Side-chain requirements of a minibinder against a Corynebacterium L7/L12 domain protein

A largely hydrophobic, helical surface offers a binder few polar anchors, so recognition must depend heavily on shape. The site studied here, on a ribosomal protein L7/L12 C-terminal domain-containing protein from Corynebacterium, poses this problem: it is mostly aromatic and aliphatic, with a few charged residues at its margins.

Target sequence: MKFIYGFATLCFLLTAVTYYMGGRWGWGTAILILGIGTAILTYVEFKKPPRVEFTASVANSIPDDTKVEVARLKRDGDTVSATRCLREAVPGLSLPDAKDAVERFF

Starting 87-residue minibinder: SSEFEAAGGELIDVLYELVMYSAKGSPELEEKIEETEEEAEEAAERLLQVVKENPDDPEAPDAYAFVLHVRPFLFIHRFVRAANANQ

Backbone model:
């Protein structure tokens, strides 16, 4: 996702230049503003943390008492707390991946 | 041209708000972001209506082109928001 806004930014900026070269400064400025907006959103998307997948290596890195707590919370029917507990132990694990891991591995 | 300036300016103002709310990205702003997306679509439609009502105006082709840039941007914005919500 982070590259889609970057591509849009380039497209809008090039279009704005074309408008300025054609003497259409008012609408060229409007498109330039749109390009600046997409550049800001590009920056925001690059600051988001990378996604981490739940693998056997990740599972083996989790402390045993944390694994026991996740399994206990699942057994008690509190999958929301189990999912939260797992996400705290694995920084960057997405909510859907954490929920799937709780359901499949615990 | 005053109609074009008014409708174009309104669309730009709403797009500015949309970008600023989206850049903050707080969960409490999600409803406001969605409202602002809808406002931007409505503002783009109003600008398009000005183009349709004044097809011989020298600004009409450029205003139409601007709408054609805004609509894909709004689609991308919704698409990225939906993708981020699935994380």
């Amino acid at each position: 996702m982070k590259f889609i806004y970057g591509f849009a930014t380039l497209c809008f900026l090039l279009t704005a230049v074309t408008y300025y070269m054609g003497g259409r400064w008012g609408w060229g400025t409007a498109i330039l503003i749109l390009g600046i907006g997409t550049a800001i959103l590009t920056y925001v998307e690059f600051k988001k943390p990378p996604r981490v997948e739940f693998t056997a290596s990740v599972a083996n890195s989790i402390p045993d008492d944390t694994k026991v707590e996740v399994a206990r919370l699942k057994r008690d029917g509190d999958t929301v707390s189990a999912t939260r507990c797992l996400r705290e132990a694995v920084p960057g694990l997405s909510l859907p991946d954490a929920k799937d891991a709780v359901e499949r591995f615990f | 041209s005053s109609e074009f300036e008014a409708a174009g300016g309104e669309l730009i103002d709403v797009l500015y708000e949309l970008v600023m709310y989206s850049a903050k990205g707080s969960p409490e702003l999600e409803e406001k972001i969605e409202e602002t997306e809808e406002e931007a679509e409505e503002a783009a439609e109003r600008l398009l209506q000005v183009v349709k009502e004044n097809p011989d105006d020298p600004e009409a082709p450029d205003a139409y082109a601007f709408v054609l840039h805004v609509r894909p941007f709004l689609f991308i914005h919704r698409f990225v928001r939906a993708a981020n919500a699935n994380q």

All structures and binding outcomes are computed predictions, not measurements. Each variant is made from, and compared with, the best design so far, called the incumbent. Mutations always refer to the binder, which meets the target mainly through helices 1 and 3.

E59R+N84D changes a loop glutamate that grazes target W27 and a helix 3 asparagine that hydrogen-bonds to target E45. With these mutations, the binder is predicted to bind less strongly. No reliable pose emerges. An aspartate might repel E45, although the two effects cannot be separated.

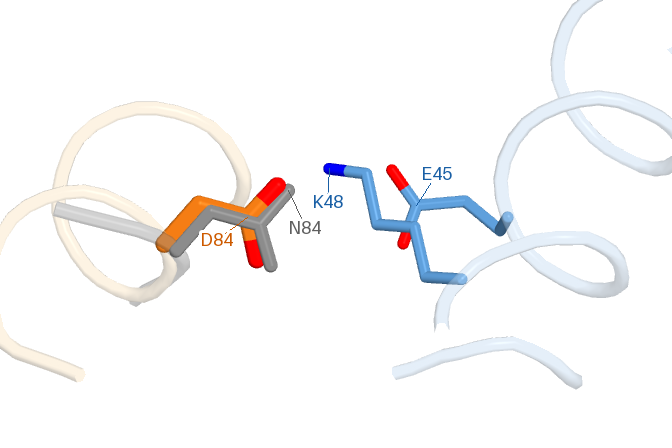
N84D overlaid on the earlier pose near target E45 and K48, with the old side chain gray, the new one orange and target residues blue. Here and below, any dashes link polar atoms that lie close in one sampled model; only those that persist from model to model count as bonds in the text.

F4W+A23V alters two helix 1 residues: F4 brushes target W27, and A23 lies lightly against target I40, L41 and V44. Predicted binding weakens relative to the incumbent. The complex cannot be modelled with confidence, possibly because one or both larger side chains lack room.

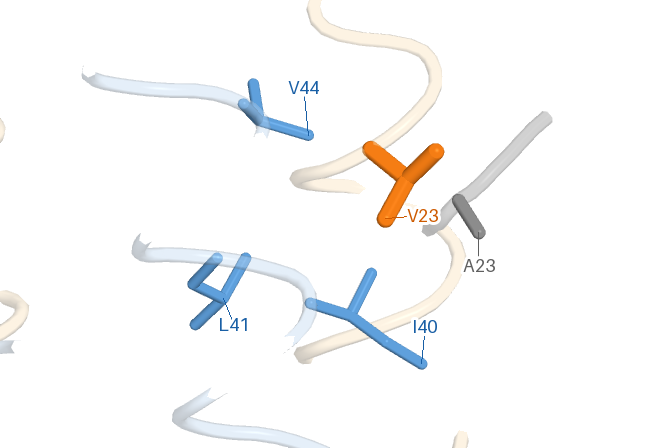
A23V with target I40, L41 and V44.

D62Q+V80L replaces, in helix 3, an aspartate that lies against target Y19, R24 and W27 and a valine that rests on target Y5. Modelled binding is weaker than the incumbent's, with no dependable pose. Neutral glutamine cannot keep the salt bridge that D62 makes with R24, a plausible cost, though leucine may also contribute.

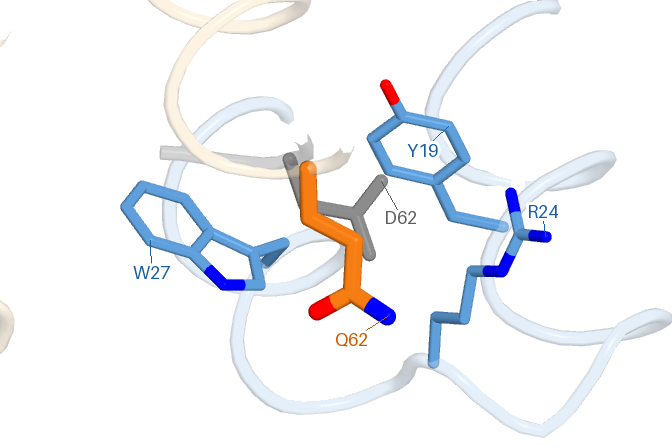
D62Q with target Y19, R24 and W27.

N84G removes only the side chain that hydrogen-bonds to target E45. The binder is expected to bind less strongly, and its placement becomes uncertain. Glycine both forfeits that bond and favors helix poorly, and either could explain the loss.

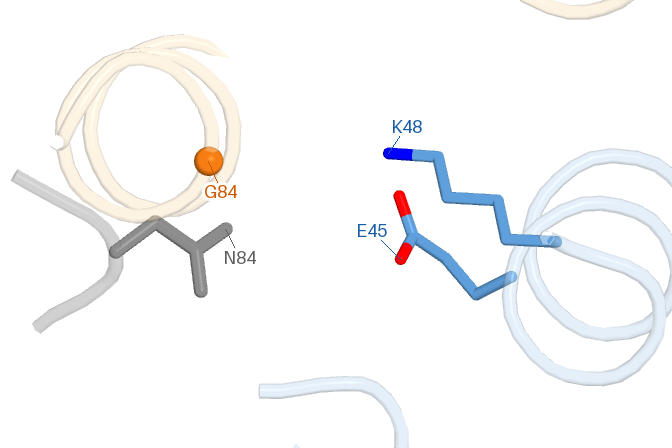
N84G with target E45 and K48.

Q49E adds a negative charge in helix 2, at a position with no consistent target contact. Predicted binding is essentially unchanged, and the incumbent stays. E49 likewise stays clear of the target. Binder Q87 now touches target R51, to no evident benefit.

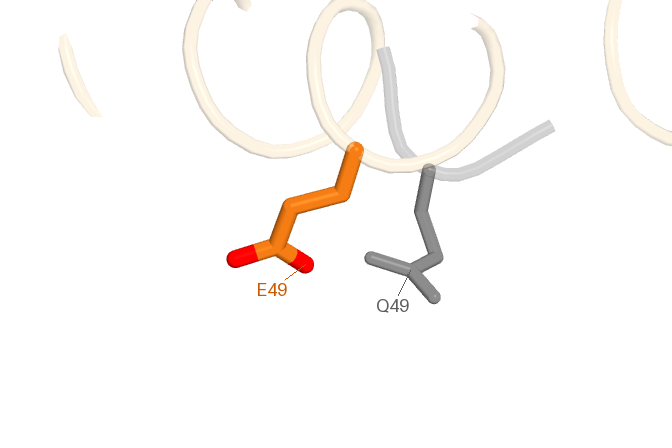
Q49E, with no target residue near enough to draw.

A23M lengthens the alanine that skims target I40, L41 and V44. Computed binding is weaker than the incumbent's, and no confident pose results. Methionine suits these neighbors chemically, so the likelier problem is space.

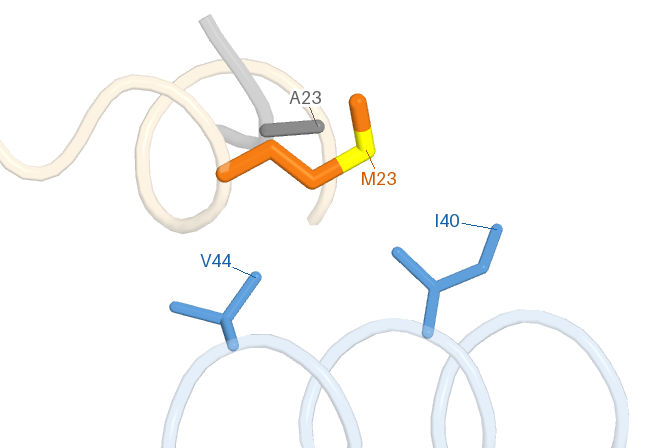
A23M with target I40 and V44.

A65F puts an aromatic ring on helix 3, where alanine only grazes target Y19. The variant is predicted to bind about as strongly as the incumbent and is not kept. F65 packs against Y19, and binder D62 gains a hydrogen bond to the same tyrosine, but these additions yield no clear advantage.

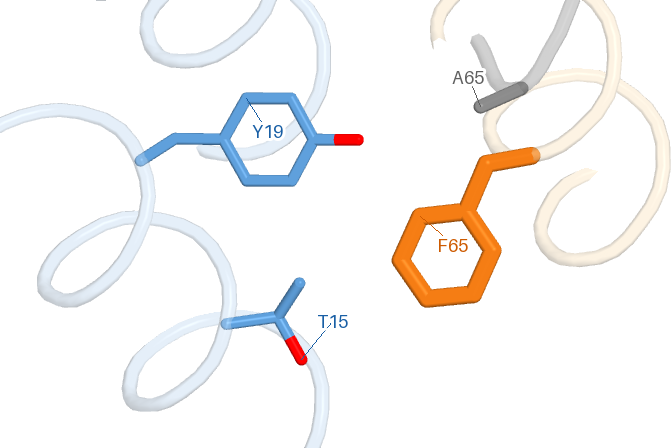
A65F with target T15 and Y19.

I12L+V70I changes a helix 1 isoleucine seated on target A30 and I33 and a helix 3 valine in slight contact with target L34. Predicted binding weakens, and the pose is unreliable. Both mutations preserve hydrophobicity, which suggests that shape matters at one or both positions.

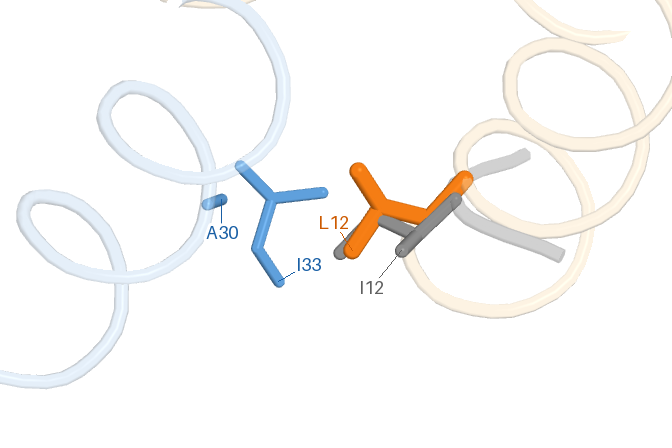
I12L with target A30 and I33.

V19H+D62Y replaces the helix 1 valine lying on target G37, I40 and L41, along with the aspartate paired with target R24. Modelled binding is weaker than the incumbent's, without a trustworthy pose. Histidine brings a polar ring to a nonpolar patch and tyrosine removes the salt bridge; either may be responsible.

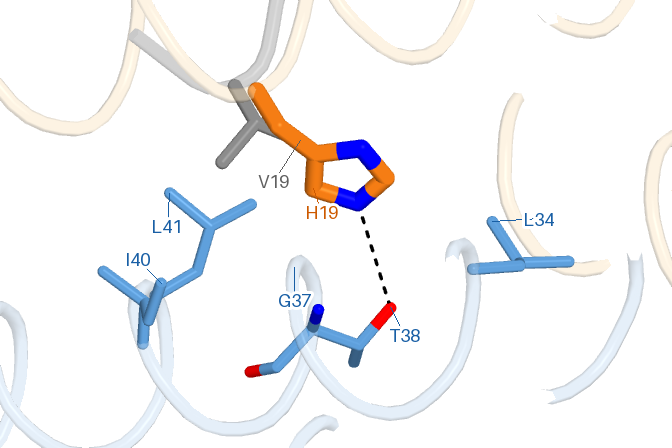
V19H with target L34, G37, T38, I40 and L41.

F4N+F79I exchanges two phenylalanines, one brushing target W27 and the other, in helix 3, packed against target M1. The binder is predicted to bind more strongly and becomes the incumbent. N4 and I79 touch those same residues only lightly, while binder F73 gains contact with target Y5. Shedding bulk may let the helices settle better, but the contacts do not clearly explain the gain.

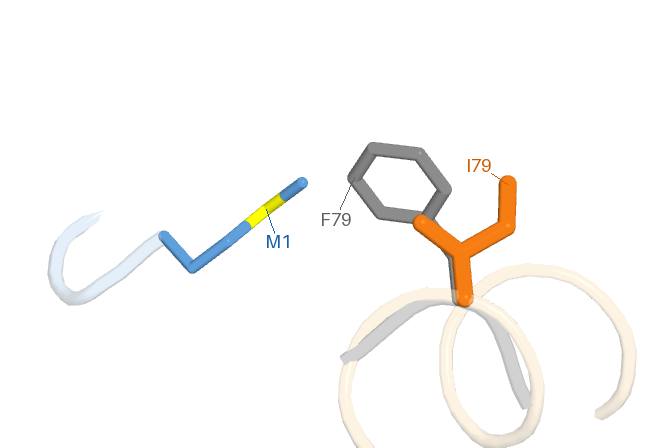
F79I near target M1, with the old binder overlaid on the new pose.

N4Y+G8H places rings at two helix 1 positions that barely reach target W27. Predicted binding weakens sharply, and no reliable pose is found. Crowding around the tryptophan is a reasonable inference, consistent with the earlier variant containing F4W.

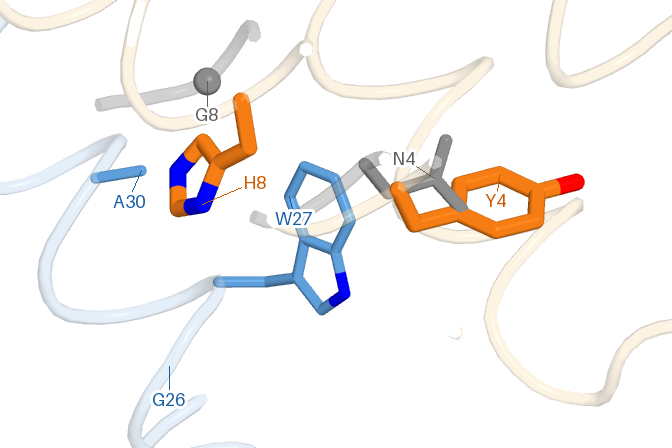
G8H and N4Y with target G26, W27 and A30.

E59Q+F73Y neutralizes the loop glutamate near target W27 and adds a hydroxyl to the helix 3 ring packed among target Y5, F12, L34, T38 and L41. Computed binding is far weaker than the incumbent's, and the pose is uncertain. Burying a hydroxyl in mostly nonpolar surroundings could be costly, though E59Q may share responsibility.

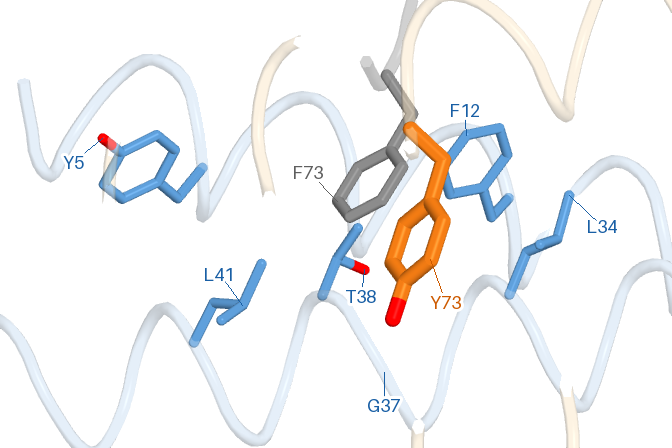
F73Y with target Y5, F12, L34, G37, T38 and L41.

A23L returns to the alanine beside target I40, L41 and V44. The binder is expected to bind much less strongly and cannot be placed confidently. Valine, methionine and leucine have now all accompanied losses here, the latter two alone, suggesting a gap too narrow for larger side chains.

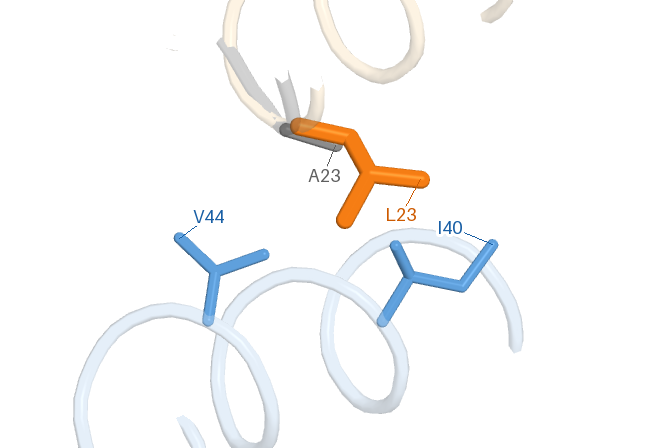
A23L overlaid on the earlier pose, with target I40 and V44.

E59D shortens the loop residue that grazes target W27 while preserving its charge. Predicted binding improves, and the mutation is carried forward. D59 packs against W27 and hydrogen-bonds to it, and binder I79 sits more firmly on target M1. The shorter side chain probably positions its carboxylate to accept a bond from the indole NH.

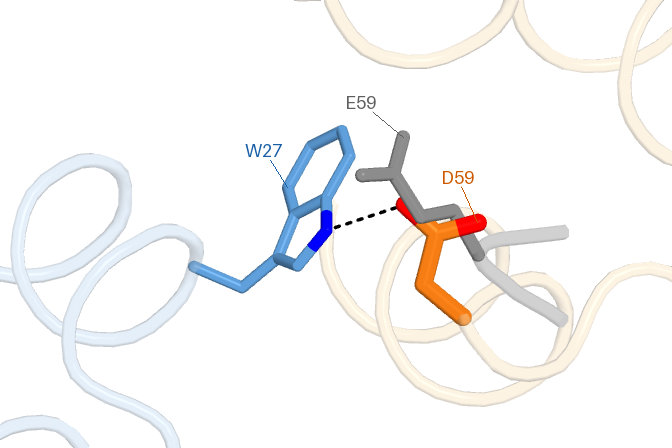
E59D with target W27.

A65F, at the alanine close to target Y19, is now tested in the incumbent carrying D59. Modelled binding is far weaker. F65 again packs on Y19 and binder D62 again bonds to it, but the hydrogen bond from binder D59 to target W27 disappears. That loss may explain why a previously neutral mutation is now costly.

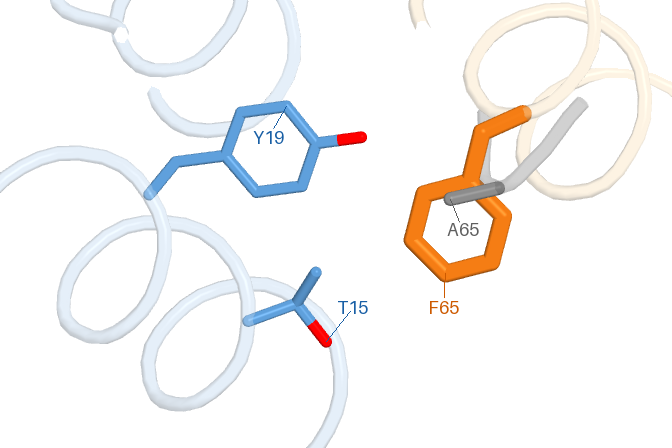
A65F with target T15 and Y19.

L15F+P72F replaces a helix 1 leucine that just reaches target L34 and a helix 3 proline with no steady target contact. The binder is predicted to bind more strongly and becomes the incumbent. F15 covers target I33, L34 and G37, while F72 meets target F12. Binder S22 and V70 gain packing on target L41 and L34, respectively, and binder F73 leaves target Y5. The rings plausibly fill unused space, and removing proline may steady the helix, but neither mutation is tested alone.

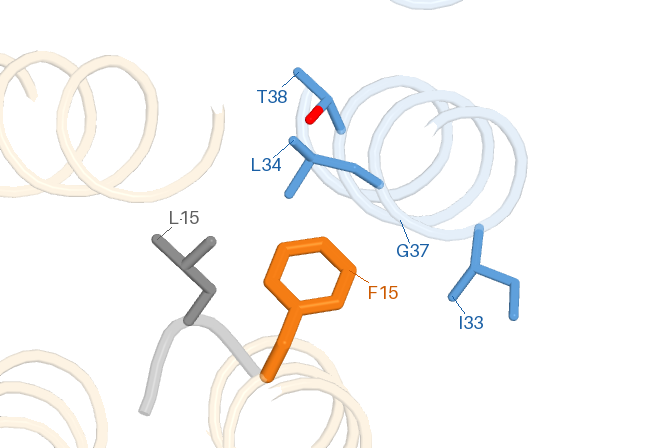
L15F with target I33, L34, G37 and T38.

G8A+H69N changes the glycine near target W27 and a helix 3 histidine lying against target F12, T15 and I31. Predicted binding improves, and both mutations are kept. Binder A8 and N4 now pack on W27, while N69 retains F12 and I31 but not T15. Binder F66 takes up target L34 as F73 releases it, and binder S22 leaves target L41. A helix-favoring methyl may fit where histidine seemed too large, although H69N could equally drive the gain.

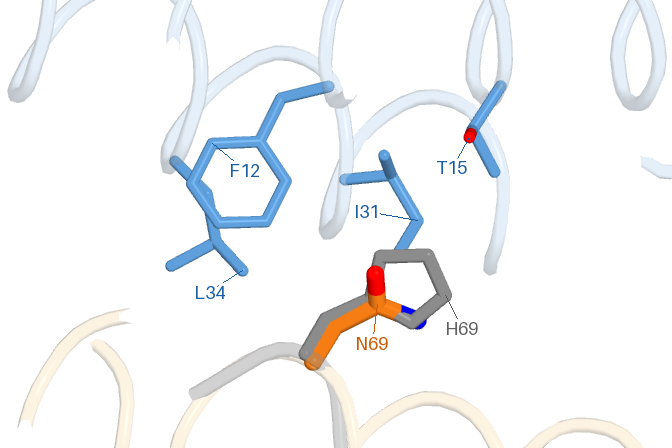
H69N with target F12, T15, I31 and L34.

V19L+F66V enlarges the valine on target G37, I40 and L41 and shrinks the helix 3 ring spanning target W27, A30, I31 and L34. Computed binding is far weaker than the incumbent's, with no dependable pose. Leucine may crowd its patch, valine may leave a cavity, or both.

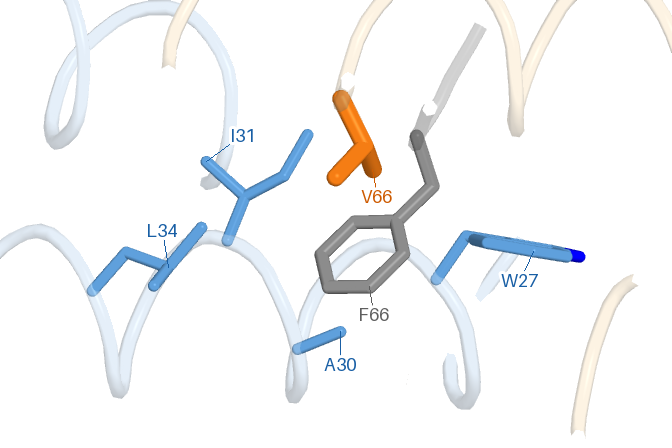
F66V with target W27, A30, I31 and L34.

The best design overall carries F4N+G8A+L15F+E59D+H69N+P72F+F79I. It has a confidently modelled interface and is predicted to bind far more strongly than the starting design.

Final sequence: SSENEAAAGELIDVFYELVMYSAKGSPELEEKIEETEEEAEEAAERLLQVVKENPDDPDAPDAYAFVLNVRFFLFIHRIVRAANANQ

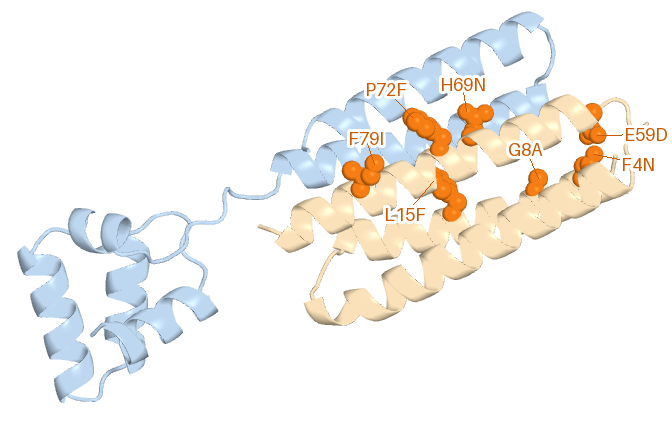
The final complex, with the target pale blue, the binder pale orange and side chains that differ from the start as orange spheres.

For this target, the predictions favor a hydrophobic core of closely matched side chains. Binder phenylalanines at 15, 66, 72 and 73 cover the surface around target F12, I31, I33, L34 and L41, supported by branched aliphatic residues at binder 12, 19 and 70. Binder I76, I79, V80 and A83 extend the nonpolar contact to target M1, I4 and Y5. Compact residues are favored at binder 4 and 8 beside target W27, and at binder 23 facing target I40 and V44. Polar anchors sit at the margins: binder D59 to target W27, D62 to target R24, and N84 to target E45.

The predictions most directly disfavor enlarging binder A23, replacing N84 with glycine, and adding phenylalanine at 65 once D59 is present. Evidence from paired mutations also cautions against large rings at binder 4 and 8, polar rings at 19 and 73, shrinking F66, and removing the negative charge at 59 or 62.